The target is a bacterial enzyme of the catechol 2,3-dioxygenase-like lactoylglutathione lyase family.

Target sequence: MPIHFHHVLLAAHDKAEAATFLAWLFGLNAPTFWGPFATVYLEDGTHIQFAKPETESIQMQHVAFLVDNRTFDEIYGRMLTSQLDHWADPQMTLPGQVNTHHGGRGVYFKDPTGHGLEIITRLPSS

Starting minibinder sequence: SAEEIEAMLKRKTRKILKLYDEGKPVSKERVHEAERLIMKLRNYNTKTADKYMAQLFRKRRKN

Backbone model:
């Protein structure tokens, strides 16, 4: 493939909190801190950076992660033990539920800043 | 050591949770320190580290 996704920057009210939440929830290595960035590395070397913007207003983003079934179970288990609010749908009308679209599983939740996050085990279309 | 990290984490977490239960403010520095220790402990004992993190998260959300 000639083009690969490498990283994204997300605004955070508290970059250490946001990075630690994601790293903890996903079972990833502790964040690294360099300059303005708190960075969480995925297993394939792609990464997510968090930085506090100069403004107080943060525009919420949506980020989805494709995970295998074992990883889904581990993340969902931590969601349940921590009582993290989660939803089966992007409109957040089906609380405490997981969807089974396309023969896989999916769940929506929010990071500490309020960004919409999602884990899925299968792509939405083939 | 893992024992030293957990001993410090237990003290810091107990203090944070007590402040949350009393409805008192908890500084970001105090929370970051506990979270840093949780991530260090995870290198030795993931199950225990996850239990501490879940405790902090549940209480923070309710306050």
């Amino acid at each position: 493939m000639p083009i690969h996704f490498h990283h994204v920057l997300l605004a955070a009210h508290d970059k250490a909190e946001a990075a630690t939440f994601l790293a903890w929830l996903f079972g990833l290595n502790a964040p690294t801190f360099w300059g303005p960035f708190a960075t969480v590395y995925l297993e394939d070397g792609t990464h997510i950076q968090f930085a506090k913007p100069e403004t107080e207003s943060i525009q919420m983003q949506h980020v989805a992660f494709l995970v295998d079934n074992r990883t889904f179970d581990e993340i969902y288990g931590r969601m349940l033990t921590s009582q993290l609010d989660h939803w089966a749908d992007p409109q957040m009308t089906l609380p405490g539920q997981v969807n089974t679209h396309h023969g896989g599983r999916g769940v929506y939740f929010k990071d500490p800043t309020g960004h919409g996050l999602e884990i899925i085990t299968r792509l939405p279309s083939s | 050591s893992a024992e030293e990290i957990e001993a410090m984490l237990k003290r810091k977490t107990r203090k944070i949770l007590k402040l949350y239960d009393e409805g008192k403010p908890v500084s970001k520095e105090r929370v970051h320190e506990a979270e840093r220790l949780i991530m260090k402990l995870r290198n030795y004992n993931t199950k225990t580290a996850d239990k501490y993190m879940a405790q902090l998260f549940r209480k923070r959300r309710k306050n």

All structures and effects on binding described here were computed, and none has been tested by experiment.

In this binder, Arg42His + Arg61Leu was predicted to reduce binding sharply relative to the starting design, which served as the parent sequence. Arg42, in the binder's second helix, had hydrogen-bonded to the target backbone at Ala23, Trp24 and Leu28. Arg61, in the third helix, had bonded to the backbone of target Gln83 and formed a salt bridge with Asp85. Histidine is shorter than arginine and leucine's side chain cannot hydrogen-bond, but the variant could not be placed reliably on the target, leaving each mutation's share unknown.

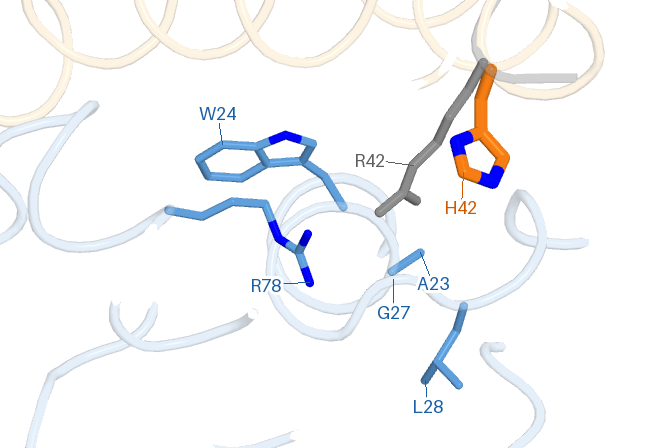
Arg42His overlaid on the parent's pose near target Ala23, Trp24, Leu28 and Arg78, with the old side chain gray, the new one orange and target residues blue. Dashes in these pictures mark polar contacts in a single prediction; the text follows the consensus of the predictions, so the two can differ.

Here Phe57Ile + Arg58Gly left predicted binding about steady. In the third helix, Phe57 had rested on target Phe21, Ser82 and Leu84, and isoleucine kept the site hydrophobic while exchanging Leu84 for Trp24. Glycine gave up Arg58's hydrogen bond to the target's Thr81 backbone and nearly all its packing. Either that arginine mattered little or gains elsewhere offset its loss. The parent sequence was kept.

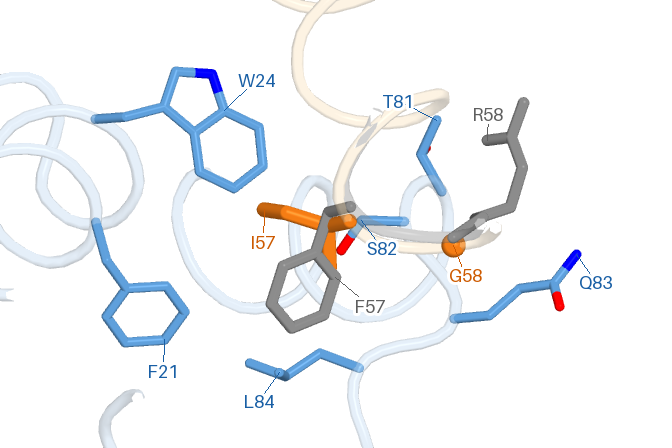
Phe57Ile + Arg58Gly beside target Phe21, Trp24, Ser82 and Leu84.

Against the target, Asp50Lys + Arg58Lys made for a much worse binder in the prediction, with no dependable bound structure. Asp50, in the third helix, had hydrogen-bonded to target Trp24 and paired with Arg78. Lysine cannot accept that bond and would face a like charge. This seemed the likelier cause than the conservative change at 58, although the two were not separated.

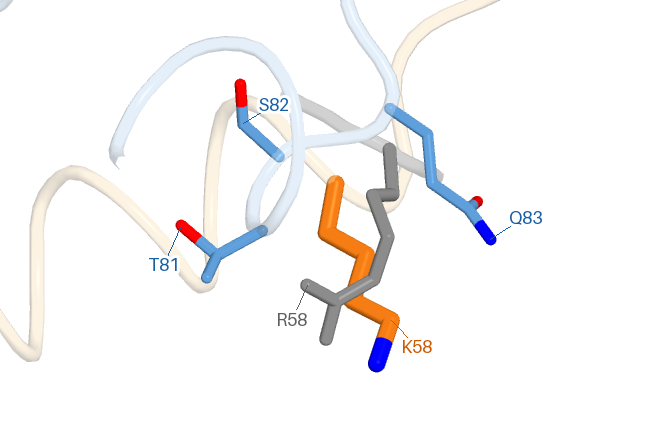
Arg58Lys beside target Thr81, Ser82 and Gln83.

In this binder, Ala54Pro + Arg61Lys was expected to weaken binding greatly. Ala54 had sat against target Ser82, midway along the third helix, where proline would interrupt backbone hydrogen bonding. Lysine preserved the charge at 61. A distorted helix was therefore plausible, but modeling gave no trustworthy complex in which to check.

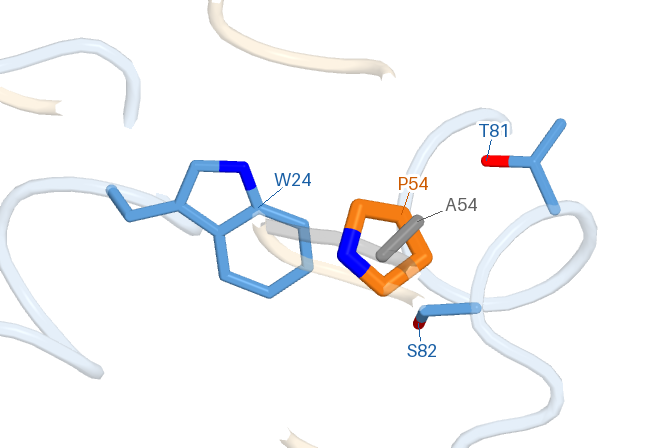
Ala54Pro near target Trp24, Thr81 and Ser82.

Here Ala54Leu alone lowered predicted binding steeply. Leucine still touched target Ser82, but the binder's Arg58 lost its packing there, and Asp50 lost its salt bridge to target Arg78. Since leucine suits helices well, its bulk probably disturbed a close fit that alanine allowed.

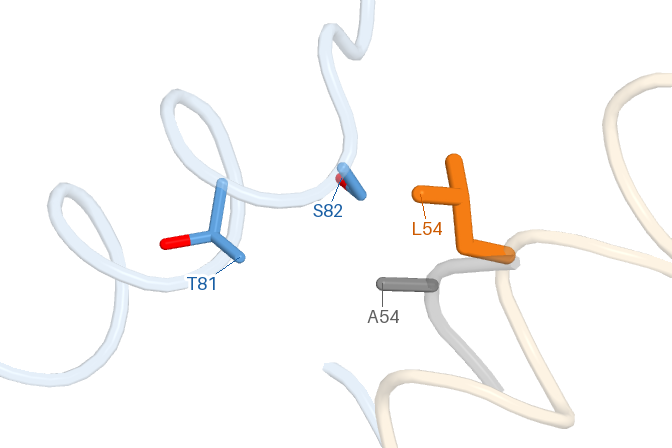
Ala54Leu beside target Thr81 and Ser82.

Against the target, Lys28Tyr + Asp50Pro was computed to make a far worse binder, whose position remained uncertain. Lys28, in the second helix, had only grazed target Asp14. Proline removed the carboxylate that had engaged target Trp24 and Arg78 and may also have strained the third helix, making it the stronger suspect, though tyrosine could not be cleared.

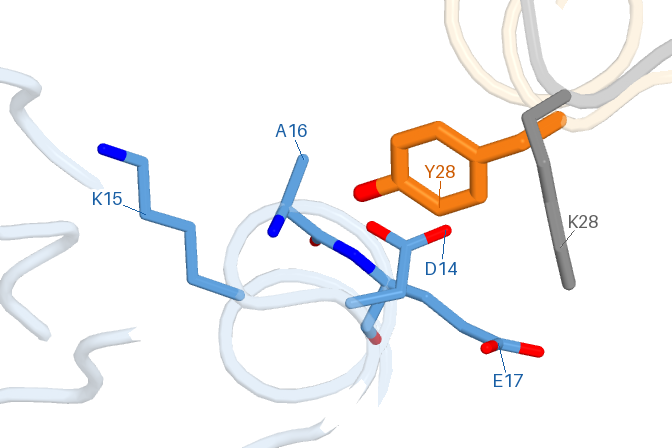
Lys28Tyr overlaid on the parent's pose near target Asp14, Lys15, Ala16 and Glu17.

In this binder, Arg60Tyr reduced predicted binding. Arg60, late in the third helix, had formed a salt bridge with target Glu17, whereas the uncharged tyrosine found no lasting partner. The neighboring Arg61 also lost its bond to the target's Gln83 backbone. The result suggested that position 60 needed a positive charge.

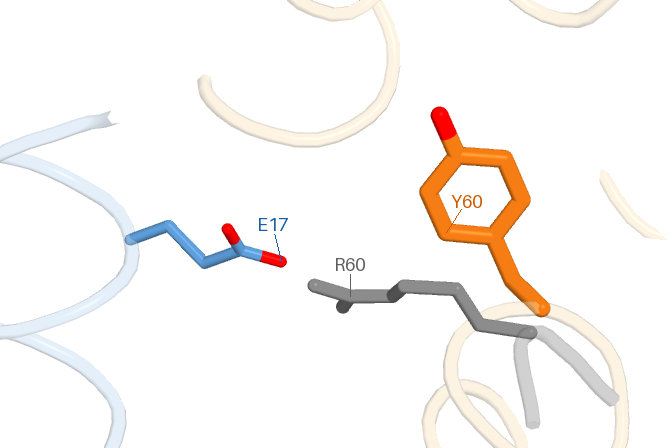
Arg60Tyr near target Glu17.

Here Lys28Arg lowered the expected affinity. Arginine turned a glancing contact with target Asp14 into packing and a salt bridge, and the binder's Arg60 gained packing against target Glu17. These contacts did not explain the decline. An exposed salt bridge competes with water, so forming one does not guarantee a net gain.

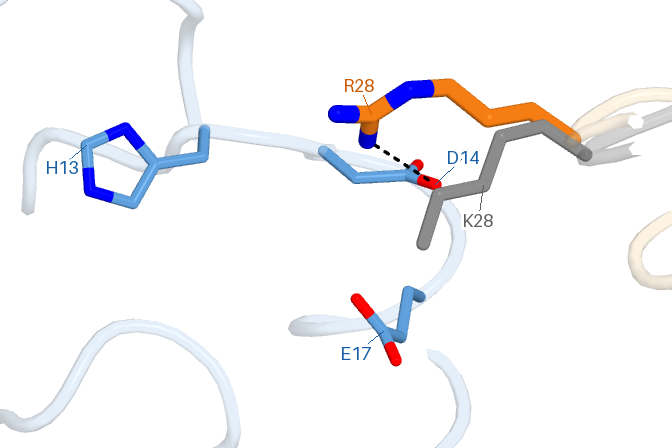
Lys28Arg beside target His13, Asp14 and Glu17.

Against the target, Lys28Asp + Ala54Lys made for a far weaker predicted binder, with no convincing bound arrangement. Aspartate reversed the charge near target Asp14, while lysine put a long, charged chain where alanine had met target Ser82. The earlier leucine result made crowding at 54 a reasonable explanation, but aspartate's effect stayed unresolved.

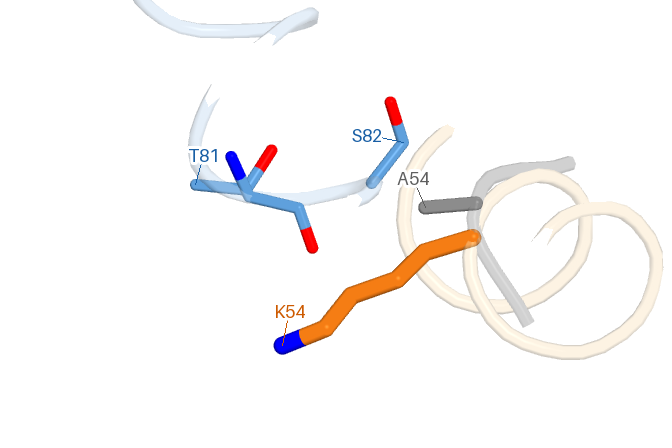
Ala54Lys near target Thr81 and Ser82.

In this binder, Arg42Ile was modeled as reducing binding. Arginine had lain against target Trp24 and Gly27 while bonding to the nearby backbone, and isoleucine merely brushed Trp24. The mutation also removed a positive charge close to target Arg78, but any relief was apparently outweighed by the loss of reach and hydrogen bonds.

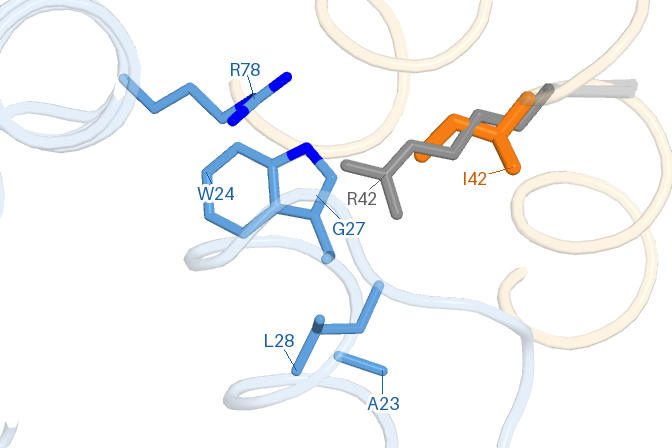
Arg42Ile near target Ala23, Trp24, Gly27, Leu28 and Arg78.

Here Met39Trp + Arg58Gln kept computed binding roughly level. Met39, in the second helix, had covered target Thr20, Ala23, Trp24 and Ala30. Tryptophan left Thr20 and extended to Asn29 and Pro31, while glutamine kept the packing at 58 and hydrogen-bonded to target Gln83 instead of Thr81. The binder's Met53 and Phe57 picked up target Thr20, but its His32 lost hold of Asp14 and Ala16, and its Glu35 left Thr20. Contact seemed to have been redistributed without net benefit, and neither mutation was retained.

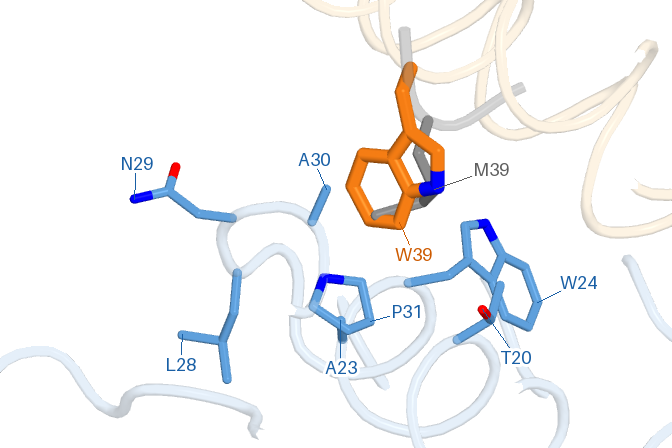
Met39Trp beside target Ala23, Trp24, Asn29, Ala30 and Pro31.

Against the target, Arg61Asn made for an essentially unchanged binder in the model. Asparagine made no persistent contact, giving up both the bond to the target's Gln83 backbone and the salt bridge with Asp85. These interactions near the binder's end thus appeared dispensable, which pointed toward His42 and Pro54 as the sources of the earlier losses. Arg61 stayed in the parent sequence.

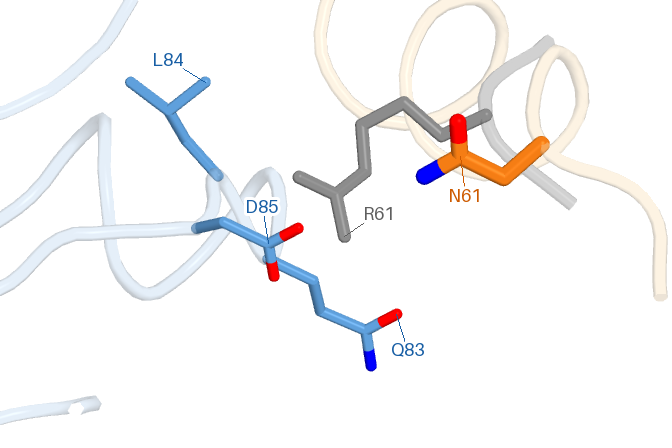
Arg61Asn near target Gln83, Leu84 and Asp85.

In this binder, Met39Asp + Ala54Thr was predicted to cut binding severely, and no reliable complex emerged. Aspartate would bring a short, charged group to the largely nonpolar surface around target Ala23, Trp24 and Ala30. Threonine would add a branched side chain at the apparently tight position 54. Either could have been responsible.

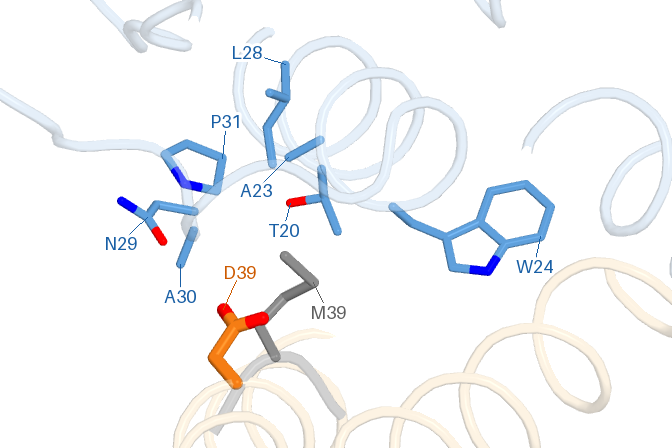
Met39Asp near target Thr20, Ala23, Trp24 and Ala30.

Here Glu35Met + Arg60Lys raised predicted binding, and the variant became the parent sequence. Glu35, in the second helix, had touched target Thr20, and methionine packed against both Thr20 and Glu17. Lys60 kept the salt bridge to Glu17 and also packed against it. Removing a negative charge near that glutamate while improving the packing could explain the gain, though neither mutation was tested alone. Elsewhere, the binder's Phe57 traded target Leu84 for Trp24, Arg61 lost its salt bridge, and Lys28 now lay near the like charge of target Lys52.

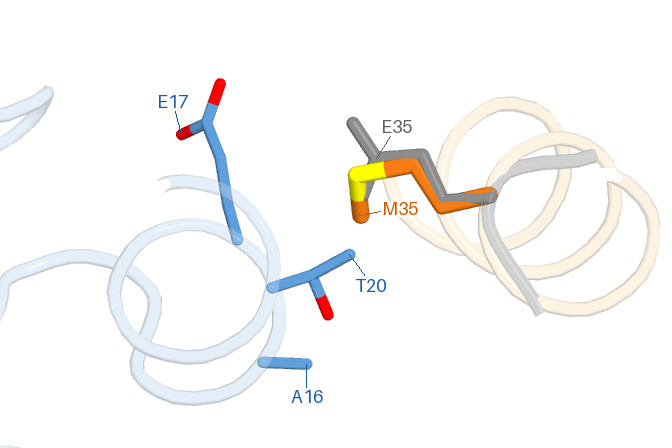
Glu35Met beside target Ala16, Glu17 and Thr20.

Against the target, Met39Ile + Ala54Leu was expected to make a much worse binder than the new parent. Isoleucine touched the same target residues as methionine had. Leucine met target Ser82 and Gln83 where alanine had met Thr81 and Ser82, and farther along the helix Arg58, Lys60 and Arg61 each lost an interaction. This echoed the disruption caused by Ala54Leu alone and suggested crowding again.

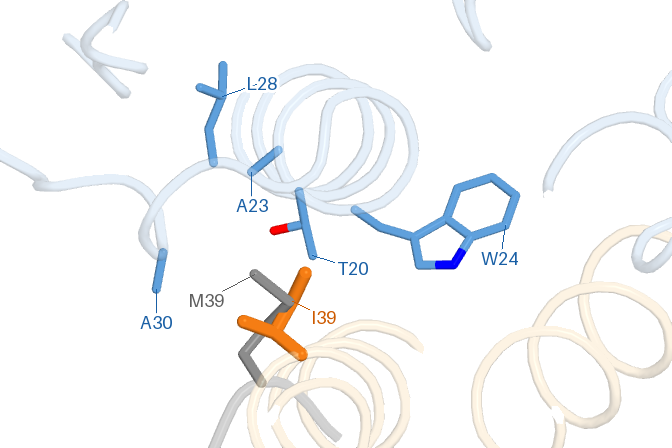
Met39Ile beside target Thr20, Ala23, Trp24 and Ala30.

In this binder, Arg42Tyr greatly reduced predicted binding and left the binding geometry undetermined. In the parent sequence, arginine had bonded to the target backbone at Trp24 and Leu28. A rigid ring with a single hydroxyl probably could not replace a flexible chain tipped with hydrogen-bond donors, a reading consistent with the histidine and isoleucine variants.

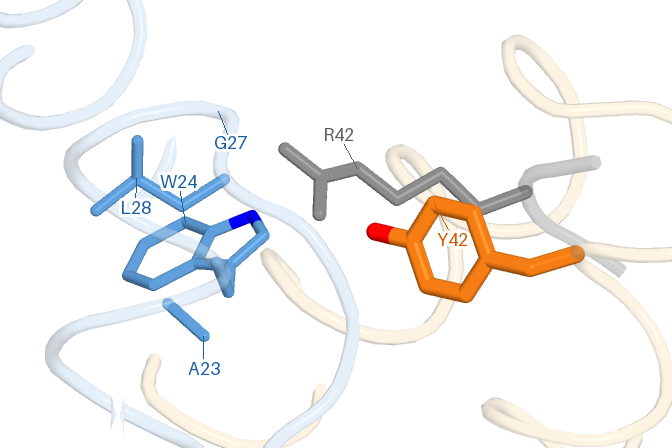
Arg42Tyr near target Ala23, Trp24, Gly27 and Leu28.

Here Lys28Glu raised the computed affinity and was carried into the parent sequence. The mutation removed the positive charge near target Lys52, and the binder's Ala54 gained contact with target Trp24. Relief of repulsion may have helped, and would fit arginine's poor showing at 28 in the earlier parent. Yet glutamate itself lay near the negative target Asp14, so the contacts explained the gain only in part.

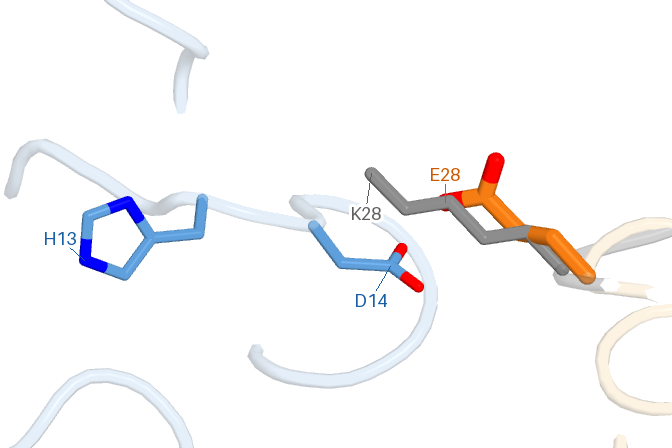
Lys28Glu near target His13 and Asp14.

Against the target, Thr46Val made for a binder of about the same predicted strength. Neither threonine nor the similarly sized valine, in the third helix, kept any contact with the target. The nearby Arg42 regained interactions with target Trp24 and Gly27, but with no clear benefit, and the mutation was not adopted.

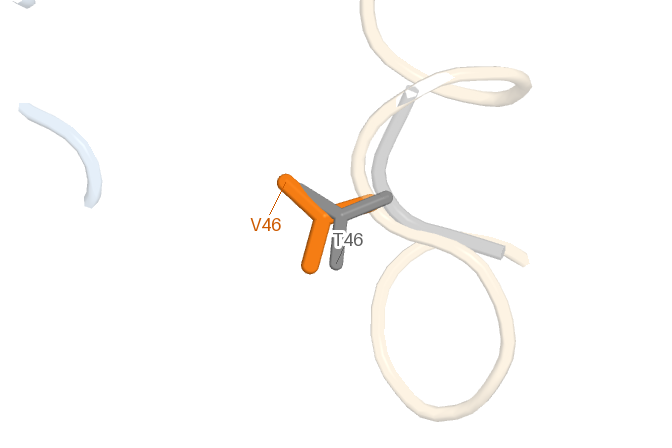
Thr46Val, with no target residue close enough to be drawn.

The best design combined Lys28Glu + Glu35Met + Arg60Lys. It had a confidently modeled interface and was predicted to bind far better than the starting design.

Final minibinder sequence: SAEEIEAMLKRKTRKILKLYDEGKPVSEERVHEAMRLIMKLRNYNTKTADKYMAQLFRKKRKN

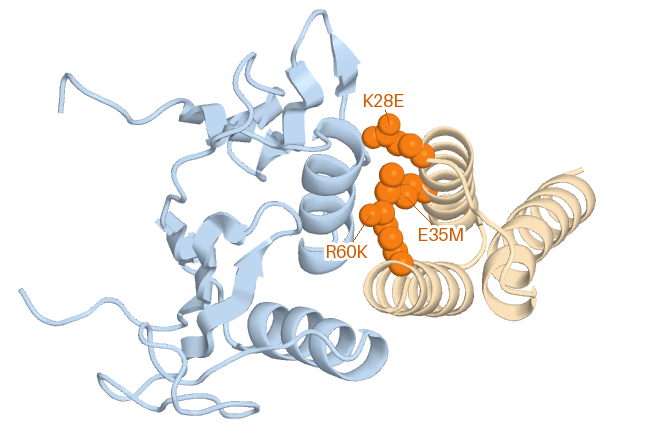
The final complex, with the target pale blue, the binder pale orange and the side chains that differ from the start shown as orange spheres.

For this target, the predictions favored a hydrophobic center around target Thr20, Phe21, Ala23 and Trp24, covered by the binder's Met35, Met39, Met53 and Phe57. Larger or smaller hydrophobic residues were tolerated at 39 and 57, respectively, though only in paired mutations. Position 54 appeared to need a side chain as small as alanine. Around this center, the models favored arginine at 42 to reach the target backbone, aspartate at 50 to engage target Trp24 and Arg78, and a positive residue at 60 to pair with target Glu17. The binder's His32 bonded to target Asp14 but was never varied.

At the edges, glutamate was preferred to a positive residue at binder position 28, while 46, 58 and 61 appeared more permissive. The predictions argued against bulk at 54 and against replacing Arg42 or removing the charge at 60. Less directly, they also disfavored losing Asp50, placing a charge at 39 and introducing proline into the third helix.